The target is a Skp1-related protein from the nematode Steinernema, possibly just one domain of it. The site is a largely helical surface, rich in nonpolar side chains and bordered by loops. The binder is a 114-residue nanobody, numbered sequentially along its chain.

Target sequence: MDTEMAPEPEVFHTLTSKEGDEFQISAKALRQSIMLSTMLDDLNGDDDSKPATIPVDSISSEYLKKIVDWCEHHKEDAKPEKEPDMPNGVRPPPPKFDIPEWDKAYLTVDETDMYYLLIGVNFLEIPWLYRYLLKMVYCFS

Starting nanobody: QVQLVESGGGLVQAGGSLRLSCAASGSIFSRNPTGWYRQAPGKQRELVAAILTDGFIPYADSVKGRFTLSRDNAKNTVYLQMNSLKPEDTAVYYCNVQDGREYWGQGTQVTVSS

Predicted starting complex, target first:
Amino acid sequence: MDTEMAPEPEVFHTLTSKEGDEFQISAKALRQSIMLSTMLDDLNGDDDSKPATIPVDSISSEYLKKIVDWCEHHKEDAKPEKEPDMPNGVRPPPPKFDIPEWDKAYLTVDETDMYYLLIGVNFLEIPWLYRYLLKMVYCFS
Amino acid sequence: QVQLVESGGGLVQAGGSLRLSCAASGSIFSRNPTGWYRQAPGKQRELVAAILTDGFIPYADSVKGRFTLSRDNAKNTVYLQMNSLKPEDTAVYYCNVQDGREYWGQGTQVTVSS
């Protein structure tokens, strides 16, 4: 008969915002951000299980909290892969996907909030959130 | 280590123009998000404009139509062309880039007199 293994302890990391506020993010959720993964790996070397504090000085507490919430909701999604760069100001073609219902509710924000989220998410390299935000900017603004 | 050097700030009369530059020590801008931020006395640092990895350039509402962000990858330099300057644009302007870490320049003062 099958024997269930005890779940491994979940590792959490700390992100600090522009204002110096601290936000906890699970290791799985953090991996939805290519930039945070890179920053964590740079800080921890080869020790993926060591809790770290990662400064995110360009993103205010309001938007960093919102981004962390997205990453936690989507933490079981496939890890993102770095997309090929598009040189010098070229915009990607409009995406061909539907925004999930949870994400539609998540993105029900005013234009100013959407603008700051878009910039923060681009800095953090969270590809699916970026695609959802960009579609909202082009199709619904 | 990446070094960012801002230049082009100064004193200008309202209605005037300035062009800020941010030069990097290496080929960092071609694949990384880059932004200009500003901080006025007693205020929090705010985003002015950013060029995103796909080339989209969001601007703060207060500067739309007056400021233009551009990038010259051959020179590893980003520019902020500031036209129709107003006294409320007075601030220290910082450039920022992310390439595995967050990097900030030292800032350049822009002062707009009425």

At the start, the nanobody's CDR2 loop lies against the target's helical residues Tyr115, Leu118, Ile119, Asn122 and Tyr130, while CDR1 and CDR3 meet the target's Phe123. Each round makes one substitution in the incumbent, the best design so far, and is judged against it. All structures and binding outcomes here are computational estimates, and none has been measured.

## Round 1: Gly55

What happens when p.Gly55Tyr puts an aromatic ring into CDR2? Predicted affinity is lower. The binder's Gly55 makes no steady contact with the target, and the tyrosine variant cannot be placed with confidence, so contacts do not explain the loss. The loop may need glycine's backbone freedom.

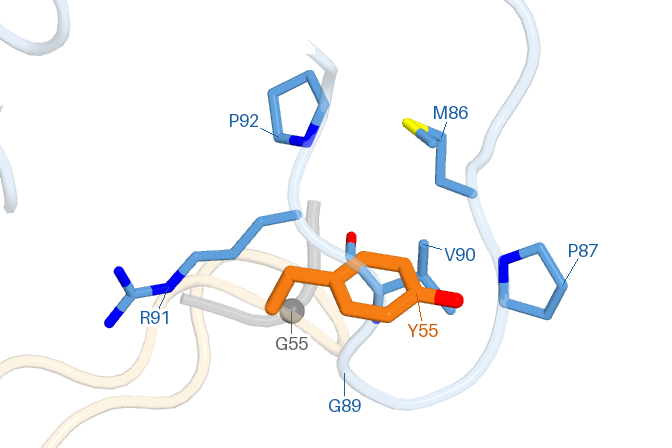
The p.Gly55Tyr variant is laid onto the earlier pose near target Met86, Val90 and Arg91, with the old side chain gray, the new one orange and target residues blue. These views use one predicted model apiece and draw its polar contacts as dashes; the discussion ignores those that don't recur across predictions.

## Round 2: Leu52

How does a larger hydrophobic residue, p.Leu52Phe, fare in CDR2? It is predicted to impair binding. The binder's Leu52 nestles among the target's Leu118, Ile119, Asn122 and Tyr130, whereas phenylalanine yields no reliable pose. That space may be closely fitted to leucine's shape.

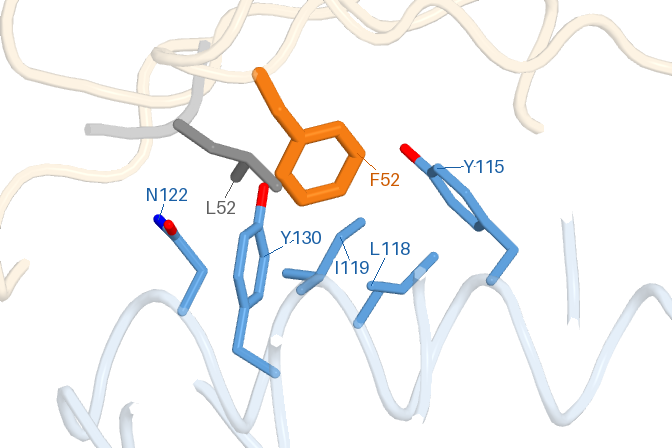
A close-up shows p.Leu52Phe with target Leu118, Ile119, Asn122 and Tyr130.

## Round 3: Thr53

What of p.Thr53Tyr, which moves a CDR2 hydroxyl onto a ring? The substitution is computed to be unfavorable. The binder's Thr53 hydrogen-bonds to the target's Asn122 through both backbone and side chain. The variant's placement is uncertain, but a much longer side chain probably cannot reproduce this close pairing.

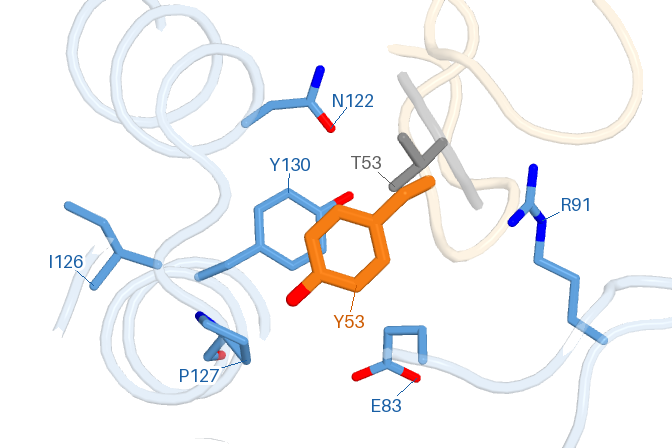
Target Arg91, Asn122 and Tyr130 appear around p.Thr53Tyr.

## Round 4: Phe56

What does a positive charge in CDR2, p.Phe56Arg, do? It lowers predicted affinity. The binder's Phe56 rests on the target's Leu118, and no convincing pose emerges with arginine. A charged group is plausibly a poor partner for this nonpolar surface.

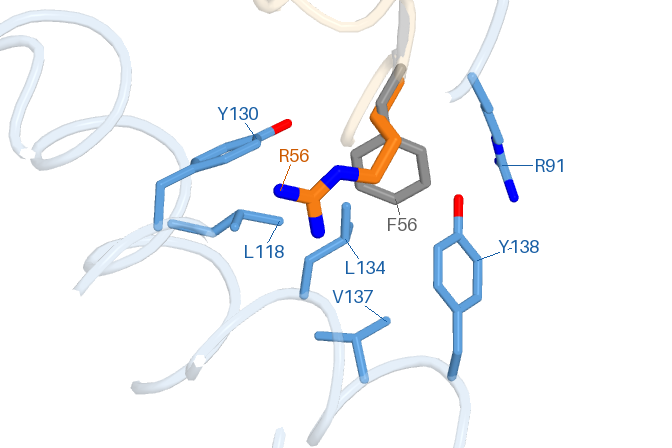
Laid onto the earlier pose, p.Phe56Arg is shown with target Leu118, Leu134, Val137 and Tyr138.

## Round 5: Pro33

How does CDR1 respond to p.Pro33Gly? The change is predicted to impair binding. The binder's Pro33 sits against the target's Phe123, while the glycine variant has no dependable placement. Proline offers a compact nonpolar ring and a restrained backbone, and losing either could be responsible.

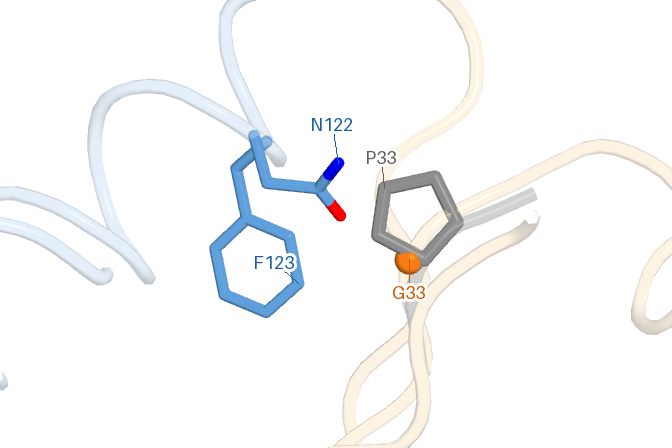
The p.Pro33Gly variant is overlaid on the earlier pose beside target Asn122 and Phe123.

## Round 6: Arg31

What follows when p.Arg31Phe trades a CDR1 charge for a ring? Predicted affinity is lower. The binder's Arg31 lies against the target's Asp85 and forms a salt bridge with it. Phenylalanine cannot pair with a carboxylate this way, which may explain the loss, although the variant's pose is unresolved.

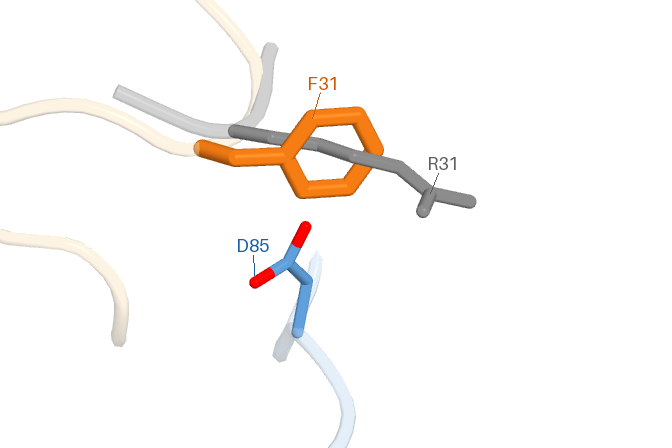
Target Asp85 is drawn with p.Arg31Phe, superposed on the earlier pose.

## Round 7: Gly100

How does a small polar side chain in CDR3, p.Gly100Ser, fare? It is computed to be unfavorable. The binder's Gly100 only grazes the target's Met35 and Met39, and serine gives no trustworthy pose. A hydroxyl probably gains little beside these nonpolar side chains.

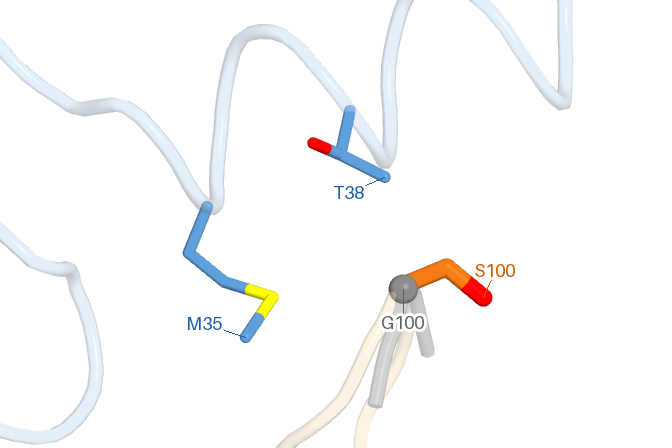
Placed on the earlier pose, p.Gly100Ser appears near target Met35 and Thr38.

## Round 8: Leu52

Does it matter if p.Leu52Ile swaps a CDR2 residue for its isomer? The swap is predicted to impair binding. Leucine's packing against the target's Leu118, Ile119, Asn122 and Tyr130 gives way to an uncertain pose. Isoleucine is the same size but branches nearer the backbone, so this result and phenylalanine's suggest that shape matters beyond hydrophobicity.

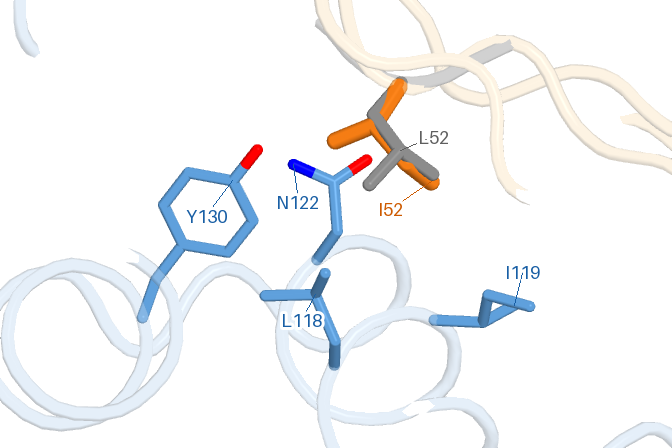
The p.Leu52Ile variant is set on the earlier pose among target Leu118, Ile119, Asn122 and Tyr130.

## Round 9: Thr53

What about an aliphatic side chain in CDR2, p.Thr53Leu? Predicted affinity falls, and the complex cannot be modelled confidently. Leucine has no hydroxyl to continue threonine's side-chain hydrogen bond to the target's Asn122. Together with tyrosine, it suggests a need for a small polar residue here.

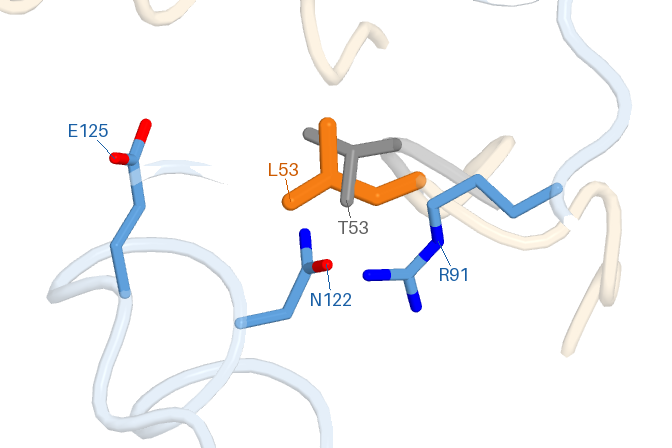
A close-up shows p.Thr53Leu with target Arg91, Asn122 and Glu125.

## Round 10: Asp99

What happens when p.Asp99Gly removes an acidic side chain from CDR3? Predicted affinity is higher, and the variant becomes the incumbent. The binder's Asp99 has no steady target contact, whereas Gly99 brushes the target's Ser58 and Phe123, and the pose shifts. Such light contacts hardly explain the gain. Added flexibility or the loss of a charge may let the loop settle differently.

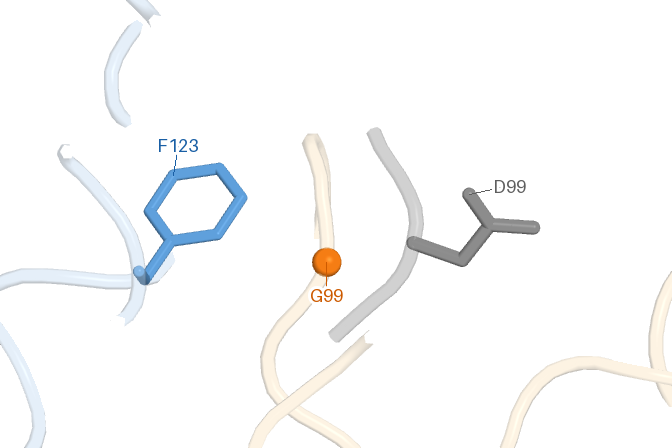
Target Phe123 is shown with p.Asp99Gly, the old binder laid onto the new pose.

## Round 11: Gly100

How does CDR3 take a bulky ring, p.Gly100Phe? It is predicted to improve binding greatly and joins Gly99 in the incumbent. The binder's Gly100 now only skims the target's Met39 and Phe123, while Phe100 packs against Met35, Met39, Ile54 and Phe123. Its backbone also hydrogen-bonds to that of the target's Asp57 and Ser58. The ring appears to fill a hydrophobic pocket that glycine leaves empty and serine is too small and polar to use.

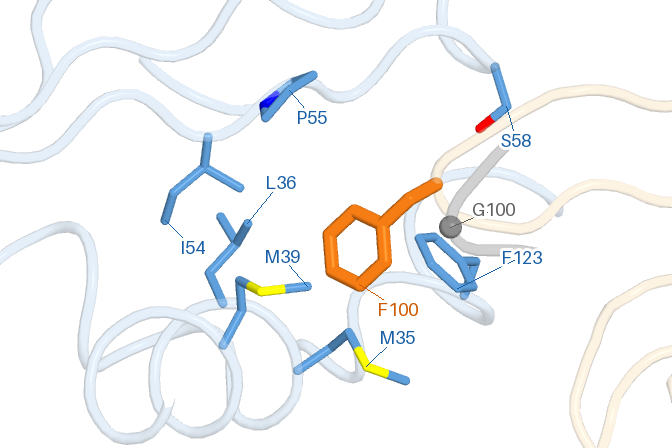
Target Met35, Met39, Ile54, Ser58 and Phe123 surround p.Gly100Phe.

## Round 12: Pro33

What does a long, charged side chain in CDR1, p.Pro33Arg, bring? Predicted affinity is much lower. In the incumbent, Pro33 lies against the target's Ile119 and Phe123, and arginine leaves the docking uncertain. With glycine also disfavored, the position seems to call for proline's compact, rigid, nonpolar ring.

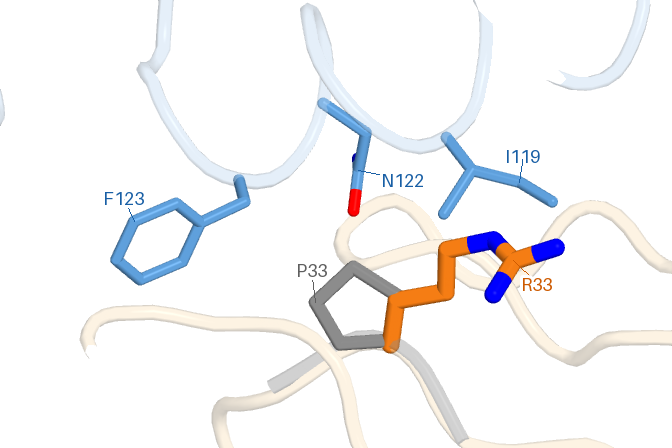
Laid onto the earlier pose, p.Pro33Arg is drawn with target Ile119, Asn122 and Phe123.

## Round 13: Asp54

How much does one extra methylene in CDR2, p.Asp54Glu, matter? It is computed to be strongly unfavorable. The binder's Asp54 leans on the target's Tyr130 and hydrogen-bonds to it, but glutamate produces no credible pose. The charge is unchanged, so the carboxylate's reach or the loop's shape is the likelier cause.

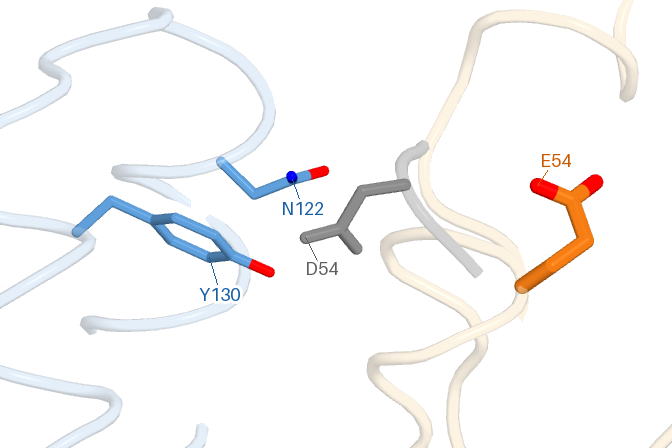
The p.Asp54Glu variant is overlaid on the earlier pose by target Asn122 and Tyr130.

## Round 14: Phe100

What results from a flexible hydrophobic chain in CDR3, p.Phe100Met? Predicted affinity is lower. Met100 keeps the contact with the target's Met39 but loses Met35, Ile54, Phe123 and the backbone hydrogen bonds. Elsewhere, the binder's framework Leu47 parts from the target's Tyr115. A slender chain apparently fills the pocket less well than a broad ring.

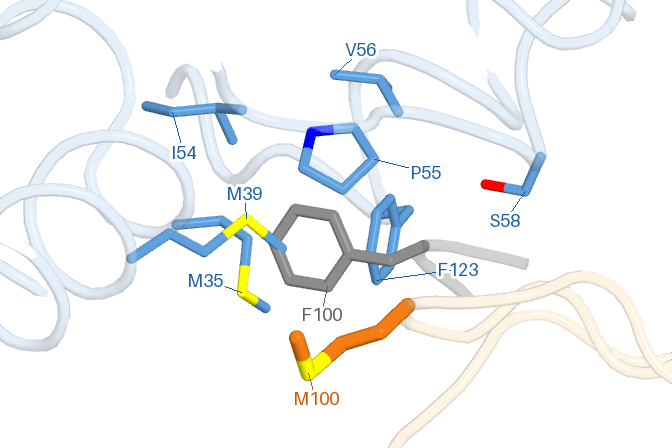
A close-up shows p.Phe100Met with target Met35, Met39, Ile54 and Phe123.

## Round 15: Phe56

What does a negative charge in CDR2, p.Phe56Glu, do? It is predicted to impair binding severely. The incumbent's Phe56 covers the target's Leu118, Leu134 and Tyr138, while the glutamate variant cannot be reliably positioned. Both charges are disfavored here, which suggests that this patch needs a nonpolar partner.

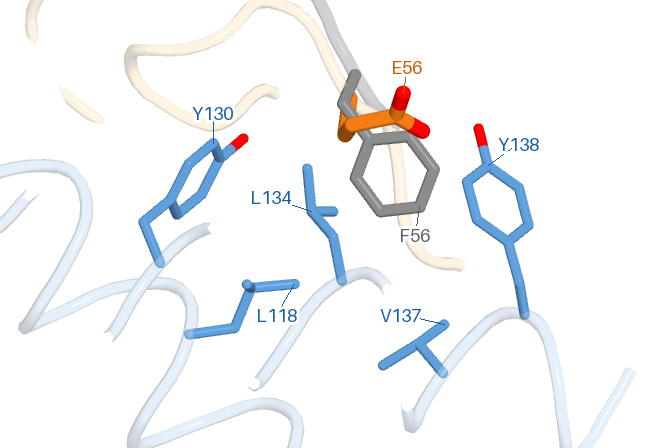
Superposed on the earlier pose, p.Phe56Glu appears with target Leu118, Leu134 and Tyr138.

## Round 16: Phe100

How does a branched aliphatic residue in CDR3, p.Phe100Leu, compare? It is computed to be unfavorable. Leu100 retains packing against the target's Met39 and Phe123, plus the backbone hydrogen bonds to Asp57 and Ser58, but no longer reaches Met35 or Ile54. Methionine misses the same residues, so phenylalanine's advantage probably lies in spanning the whole pocket.

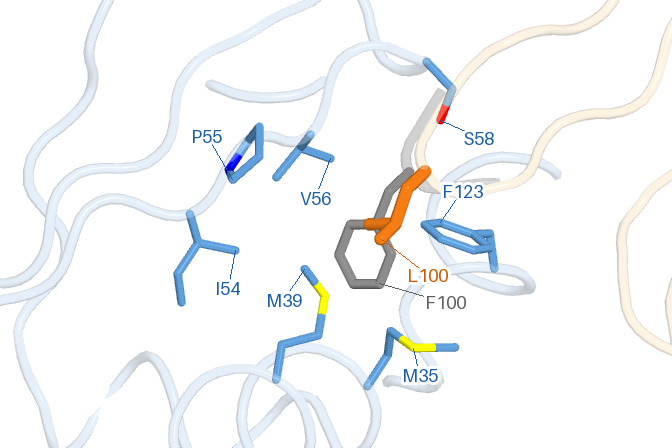
Target Met35, Met39, Ile54, Ser58 and Phe123 are drawn around p.Phe100Leu.

## Round 17: Pro58

What happens when p.Pro58Leu replaces a proline in CDR2? The substitution is computed to be favorable and is carried forward. The incumbent's Pro58 contacts only the target's Tyr115, whereas Leu58 also reaches Leu118 and Ile119. The longer side chain seems to cover more of the helix's nonpolar face.

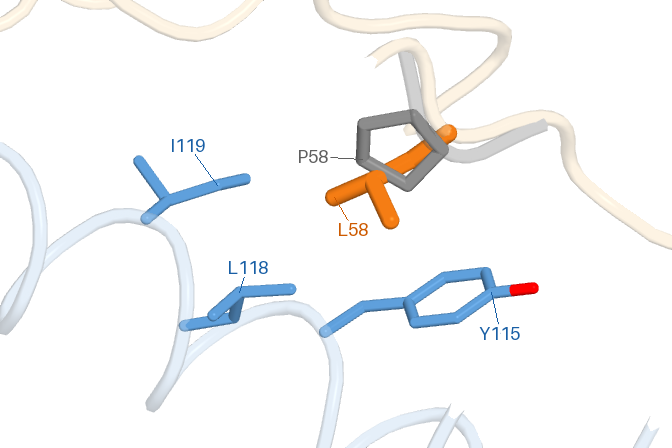
A close-up shows p.Pro58Leu against target Tyr115, Leu118 and Ile119.

## The resulting design

The best design is p.Pro58Leu + p.Asp99Gly + p.Gly100Phe. Its predicted affinity is much higher than the starting nanobody's, and its interface is modelled with confidence.

Final nanobody: QVQLVESGGGLVQAGGSLRLSCAASGSIFSRNPTGWYRQAPGKQRELVAAILTDGFILYADSVKGRFTLSRDNAKNTVYLQMNSLKPEDTAVYYCNVQGFREYWGQGTQVTVSS

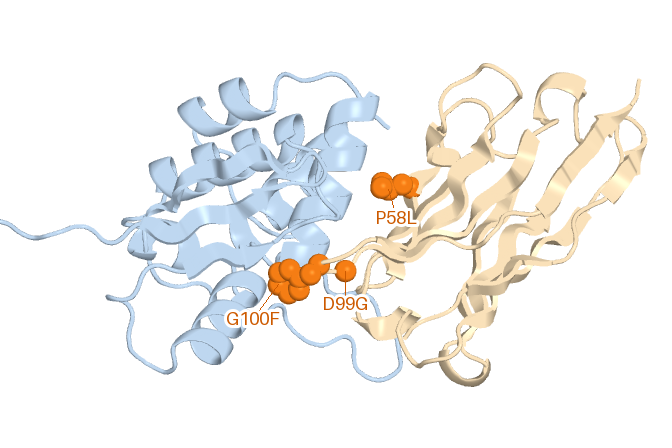
The whole complex shows the target in pale blue and the binder in pale orange, with side chains that differ from the start as orange spheres.

## What this target wants

The predictions favor an aromatic anchor at binder position 100, filling the pocket formed by the target's Met35, Met39, Ile54 and Phe123 while pairing its backbone with Asp57 and Ser58. Beside it, glycine at binder position 99 is preferred to aspartate.

Along the target's helical face, they favor well-fitted nonpolar side chains: the binder's Pro33 against Ile119 and Phe123, Leu52 and Leu58 against Leu118 and Ile119, and Phe56 against Leu118 and Leu134. Short polar residues complete the fit, with the binder's Thr53 bonding to Asn122 and Asp54 to Tyr130. The framework adds packing from Tyr37 and Leu47, though neither is varied here.

The predictions argue against a charge at binder position 56, glycine or arginine at 33, bulk at 53 or 55, and smaller side chains at 100. Phenylalanine at 31 is also disfavored, although the starting Arg31 salt bridge is absent from the final model. Even conservative swaps at binder positions 52 and 54 lower predicted affinity, so exact shape appears to matter as much as chemical class.